Editing a minibinder against a DUF2835 family protein

The target was a DUF2835 family protein from Oceanospirillales.

Target sequence: MEDRSNSIIVDILISAEDYLQHYQGSVSQVSALARDGRRVRFPSRILQPFVSKEGIHGTFAIQFDEHHKFAGIEKIS

Starting minibinder: GFEIEIDFKEFMRQMKKVKRKAKREIARAESKEEKMRILRIYFNFIARQVKIVARILKKQGKEKELKELLAFFQAIKKFKIEEEKQ

Modelled complex:
Amino acid sequence: MEDRSNSIIVDILISAEDYLQHYQGSVSQVSALARDGRRVRFPSRILQPFVSKEGIHGTFAIQFDEHHKFAGIEKIS
Amino acid sequence: GFEIEIDFKEFMRQMKKVKRKAKREIARAESKEEKMRILRIYFNFIARQVKIVARILKKQGKEKELKELLAFFQAIKKFKIEEEKQ
Repeated sequence: MEDRSNSIIVDILISAEDYLQHYQGSVSQVSALARDGRRVRFPSRILQPFVSKEGIHGTFAIQFDEHHKFAGIEKIS
Repeated sequence: GFEIEIDFKEFMRQMKKVKRKAKREIARAESKEEKMRILRIYFNFIARQVKIVARILKKQGKEKELKELLAFFQAIKKFKIEEEKQ
């Protein structure tokens, strides 16, 4: 079965325009397709450290603890 | 669910939307360098998404959906090549 206790790899593309219009709110959510095929949802604020003039794009590893709580995020590429 | 199920129609709708956004941003690009950067970002994202879904569709024997997906990706590759020539 999949690895549920550690990390999920997602590819993200949010344009600068979309980020400004849709993802700056404190309750905004991102829906992304994980590399194992699962659809995952998480708060957009998790991606805030990676915002640039080009929006947010890249491959990210999102870590969750054994209780499914956010534990960290790393940009892989 | 017992296995990962891809909502293929919604996935394709999202990928076509991404392509439309790429075309809009390319049309607004002010330099060839900016256009090439936009092409790279959007193509890499679409390619990675297509790779995931194609692998799953192939394992599940969903040949009609796989054929449609690969035809879409061929169109994306041709679009990238044509934009790079300008």

All structures and binding effects here were computed, not measured, and may be mistaken.

The first design put F11M+Y42F into the starting binder, our initial reference. F11 rested on the target's L33, and Y42 on its L13. Predicted binding was greatly diminished. M11 still met L33 and the binder's K21 drew against the target's D18, but F42 only grazed L13, so tyrosine's hydroxyl may help seat the ring.

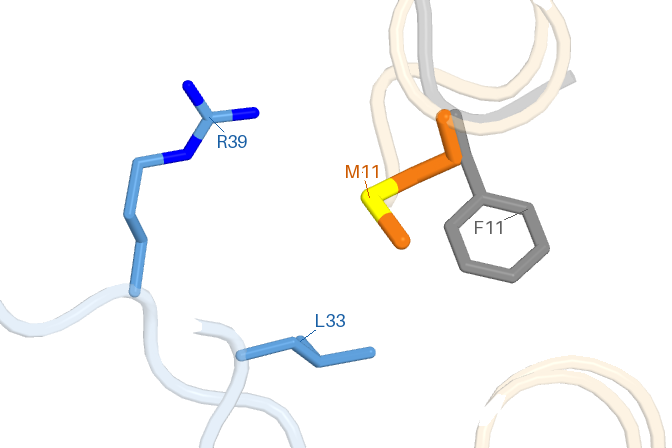
F11M near the target's L33 and R39, with the old side chain gray, the new one orange and target residues blue. Throughout, dashed lines are the polar contacts of just the one model drawn; only those that persist from model to model count as bonds in the text.

Next came I41T+R55E. I41 lay against the target's H57, and R55 hydrogen-bonded to the backbone of its R35. The predicted effect, judged against the reference, was a large reduction. T41 kept its contact, while E55 found no lasting partner. Glutamate cannot donate a hydrogen bond as arginine does, though the more polar threonine may also have cost something.

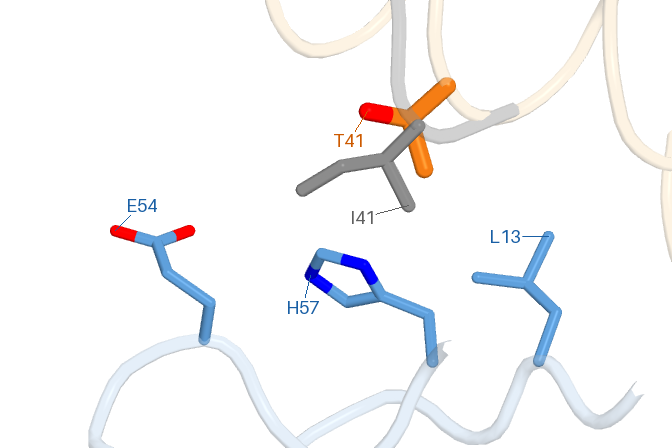
I41T with the target's L13, E54 and H57.

V18A+I41V+F45E+R55Q changed those two positions along with V18, which grazed the target's L13, and F45, which covered its D11, I12 and L13. This variant was expected to bind far less tightly than the reference. It had no reliable docked position. Putting a negative charge beside D11 in place of a ring is one plausible cause.

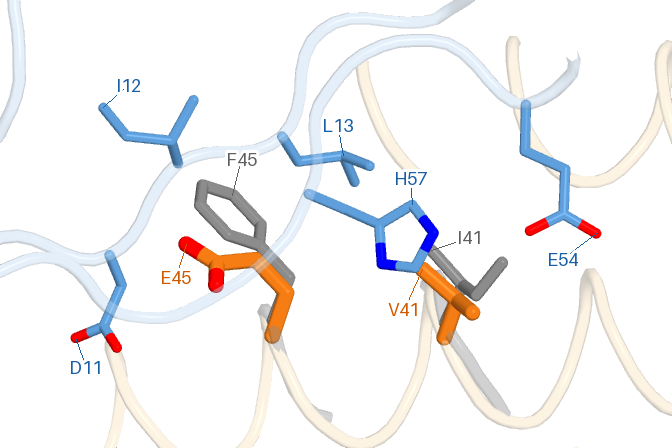
F45E+I41V on the reference pose, with the target's D11, I12, L13, E54 and H57.

F45W+I52L altered the same ring and I52, which sat against the target's L33 and R35. Modelled binding fell sharply, and the binder's placement became uncertain. Both edits kept hydrophobic side chains, suggesting that shape matters here too.

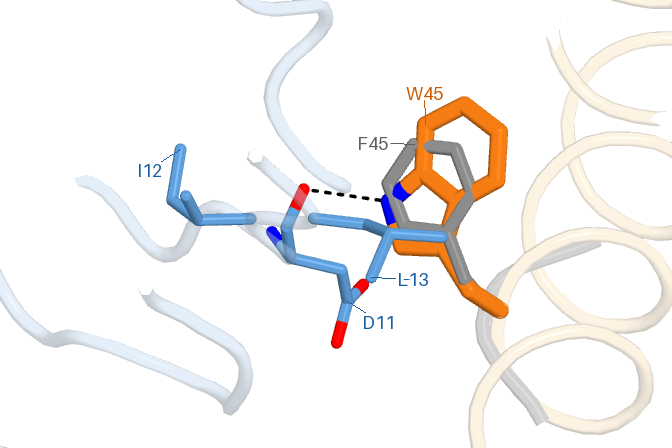
F45W beside the target's D11, I12 and L13.

In Q14E+R48S, Q14 had no lasting contact to give up. R48 lay against the target's D11 and formed a salt bridge with it, but was also near the positive R35. The computed effect was an improvement, and this became the reference. E14 gained a salt bridge to the target's R39, and S48 still touched D11, although the binder's Q49 left L33. The new charge pair, relief from repulsion by R35, or both could have outweighed the lost bridge.

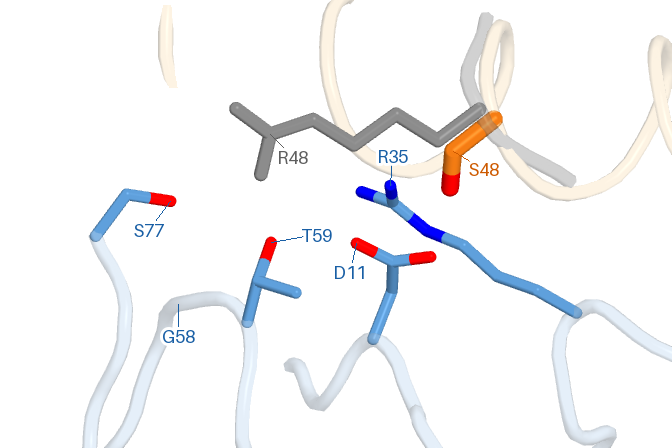
R48S with the target's D11, R35, G58, T59 and S77.

K21Q+Y42H+F45N+I52R replaced K21, which paired with the target's D18, and three residues resting on its L13 and L33 patches. The prediction was for much weaker binding than the reference. No dependable complex emerged, perhaps because hydrophobic surface was lost and R52 brought positive charge toward the target's R35.

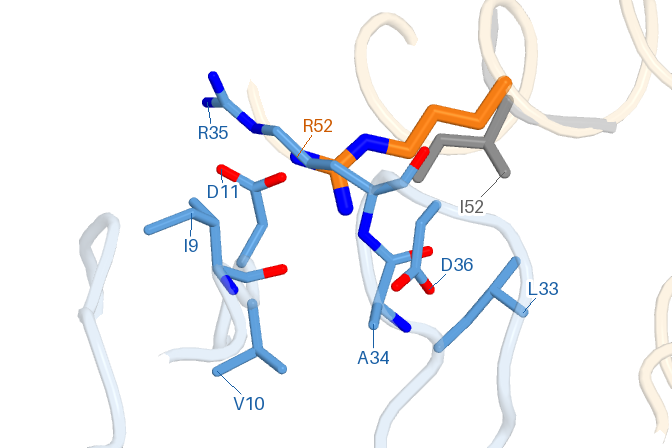
I52R on the reference pose, with target residues including L33, A34 and R35.

K21H+E25N+I41H+F45H covered the binder's contacts with the target's D18, H57 and D11 to L13, plus E25's faint touch on S15. Predicted binding dropped steeply, with no settled pose. Histidine is more polar than isoleucine or phenylalanine and usually lacks lysine's charge, so several interactions may have weakened together.

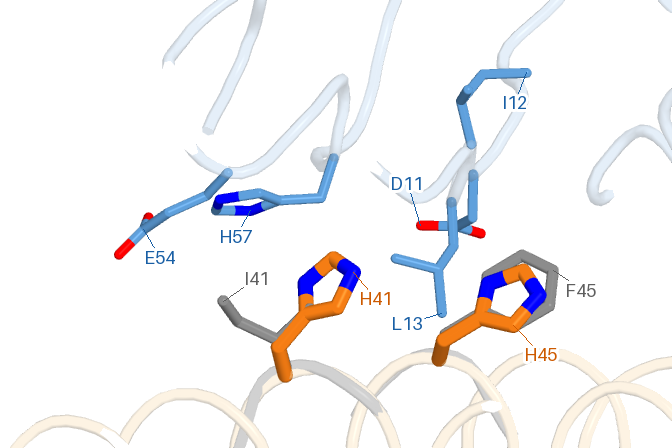
F45H+I41H on the reference pose, with the target's D11, I12, L13, E54 and H57.

F45R+R55W exchanged the ring over the target's D11 to L13 and the hydrogen bond donor to its R35 backbone. The modelled effect was a large reduction, and the docking was unreliable. Arginine might in principle pair with D11, but probably suits I12 and L13 poorly.

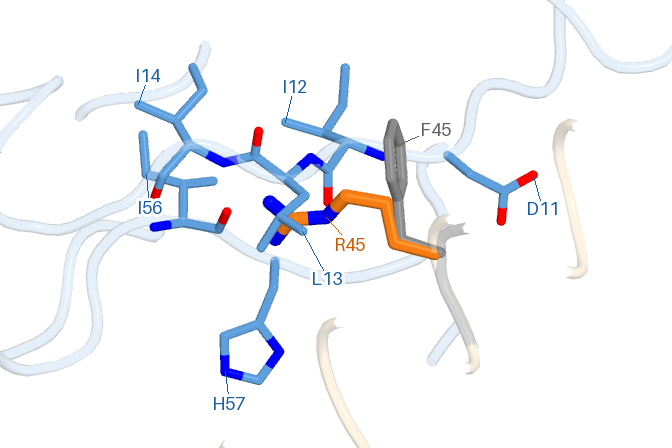
F45R on the reference pose, with target residues including D11, I12 and L13.

E14D+Y42M+I52L+V53D involved the bridge to the target's R39, the contacts with its L13, L33 and R35, and V53, which just reached L33. This design was expected to hold the target far more loosely. Its position could not be pinned down. A charge at 53 next to leucine could be costly, as could the shorter reach of D14.

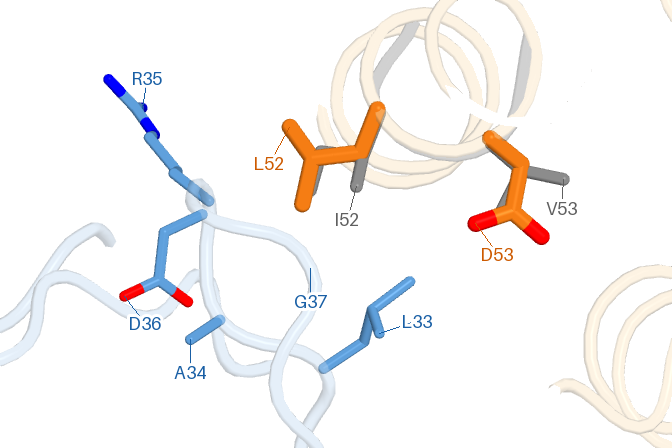
I52L+V53D on the reference pose, with the target's L33 through G37.

I4V+E14P changed a loop residue resting on the target's G37 and the glutamate paired with its R39. Predicted binding was diminished. V4 touched G37 and R38, while the binder's F11 settled on L33 and its S48 hydrogen-bonded to D11. P14, however, had no lasting contact. Proline removed the salt bridge and probably strained the first helix.

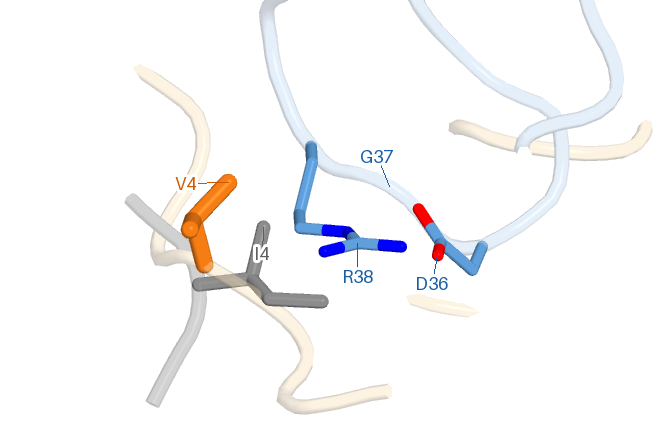
I4V with the target's D36, G37 and R38.

V18Y+I41L enlarged the residue grazing the target's L13 and reshaped the one on its H57. The computed effect was neutral, and the reference stayed. Y18 lay against L13 and hydrogen-bonded to its backbone, and L41 kept H57, but the binder's S48 lost D11. The gains and losses may have cancelled.

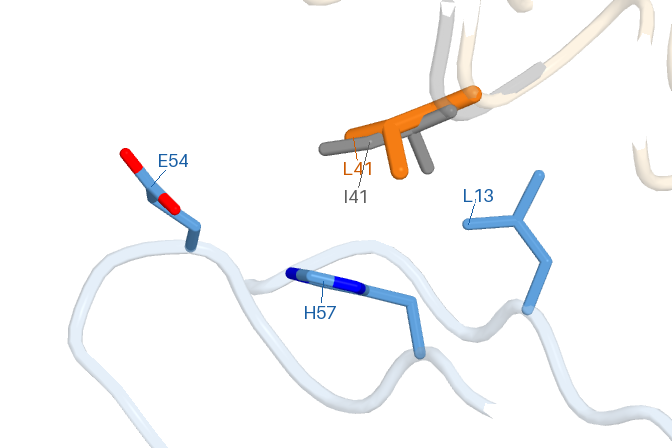
I41L with the target's L13, E54 and H57.

R28Q+F45L removed a salt bridge to the target's E17 and the ring over its D11 to L13. The variant was predicted to bind much less tightly, and no trustworthy pose was found. Leucine may be too small for this patch, though the lost charge could also be responsible.

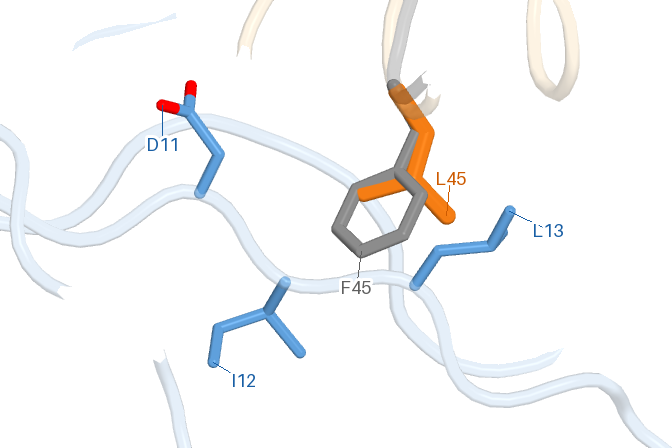
F45L on the reference pose, with the target's D11, I12 and L13.

K21H+E25S+F45Y+R55Y revisited the residues facing the target's D18, S15, D11 to L13 and R35. Modelled binding was weakened. Y45 kept all of phenylalanine's contacts, but H21 only brushed D18, and S25 and Y55 had no stable partners. The similar ring probably preserved the pose while lost polar interactions lowered the predicted affinity.

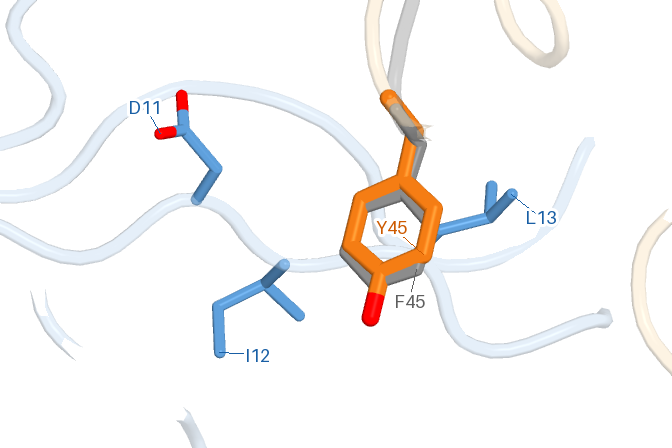
F45Y with the target's D11, I12 and L13.

R37E+R55Y replaced two binder arginines, one lying against the target's E54 in a salt bridge and one bonded to its R35 backbone. The predicted effect was a reduction. Neither new residue held a contact, although the binder's S48 gained a hydrogen bond to D11. Reversing the charge opposite E54 likely turned attraction into repulsion.

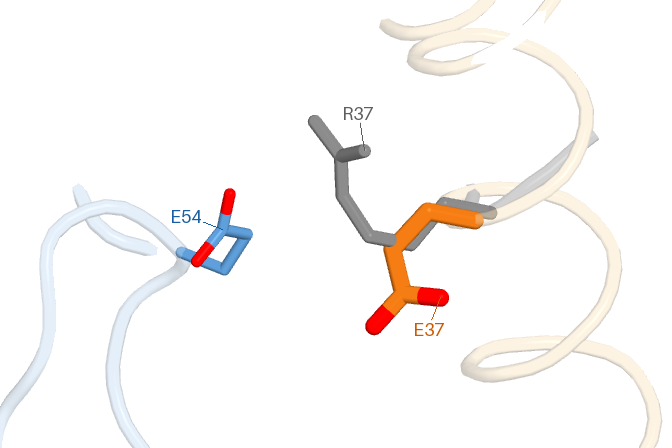
R37E near the target's E54.

In F11V+E25F+K51A+I52T, F11 and E25 only skimmed the target's L33 and S15, K51 had no lasting partner, and I52 sat on L33 and R35. The variant was expected to bind more tightly, and it became the reference. F25 rested on S15, T52 kept R35 alone, V11 grazed L33 and R39, and A51 stayed clear. The binder's E10 also gained a salt bridge to the target's R39, and its I41 reached E54. A smaller residue at 11 may have made room for R39, but no single edit can be credited.

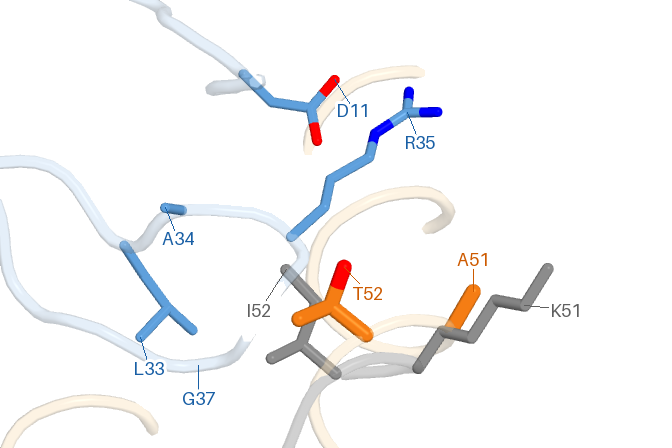
I52T+K51A with the target's D11, L33, A34, R35 and G37.

Y42V+R55E altered the ring on the target's L13 and the donor to its R35 backbone. Computed binding was greatly diminished, with no clear docking. Valine is probably too short to cover L13, and glutamate cannot supply the hydrogen bond.

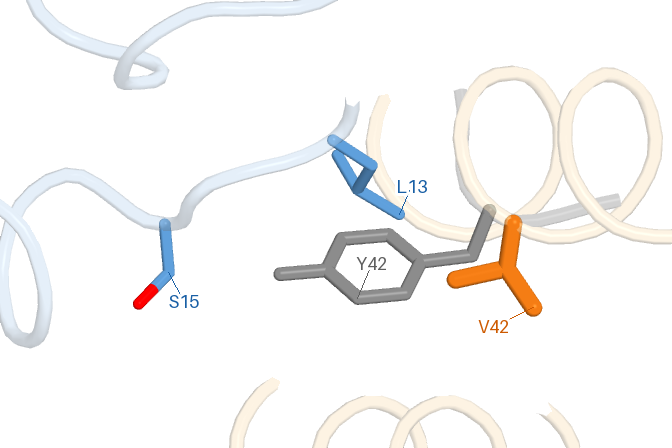
Y42V on the reference pose, with the target's L13 and S15.

I4H+E10Q+V11W+I56H changed I4 on the target's G37, E10 paired with its R39, V11 near L33 and R39, and I56 at the fringe of R35 to G37. The predicted effect was a large reduction, leaving the binder's placement in doubt. Tryptophan may have crowded R39 just as glutamine removed one of its charged partners.

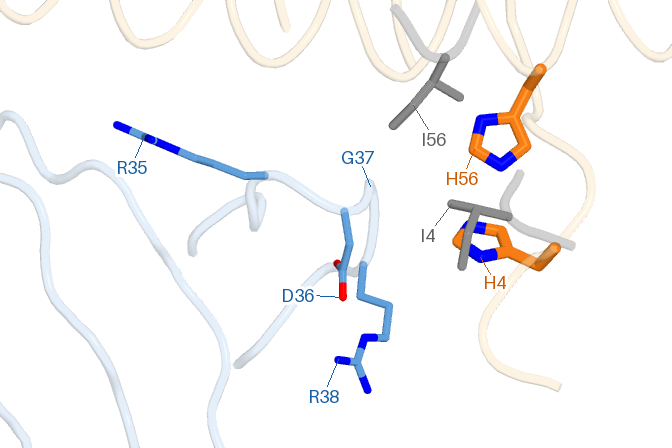
I4H+I56H with the target's R35, D36, G37 and R38.

The best design overall carried Q14E+R48S and F11V+E25F+K51A+I52T. It was predicted to bind far better than the start, with a confidently modelled interface.

Final sequence: GFEIEIDFKEVMREMKKVKRKAKRFIARAESKEEKMRILRIYFNFIASQVATVARILKKQGKEKELKELLAFFQAIKKFKIEEEKQ

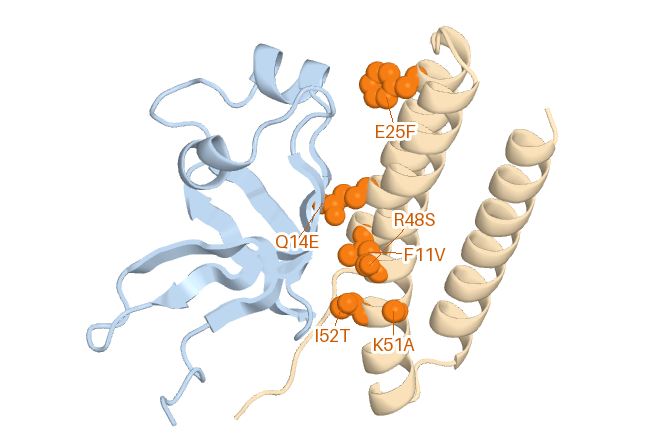
The final complex, with the target pale blue, the binder pale orange and side chains changed from the start as orange spheres.

For this target, the predictions favor an aromatic center on the binder's second helix, with F45 over the target's D11 to L13 and Y42 on L13. Every design that changed either fared worse, and among replacements at 45 only tyrosine kept a clear pose. Beside them, the binder's position 41 suited isoleucine or leucine against the target's H57, while I4 and F25 covered the target's G37 and S15.

Around that center, the predictions favor complementary charges: the binder's E10 and E14 toward the target's R39, and its K21, R28 and R37 toward D18, E17 and E54. They also favor keeping the binder's R55 for the backbone hydrogen bond, with small, uncharged side chains such as S48 and T52 near the target's D11 and R35. They argue against charged or smaller residues at the center, like charges facing each other, and proline in the first helix. Since edits always came in groups, these preferences for individual positions remain inferences.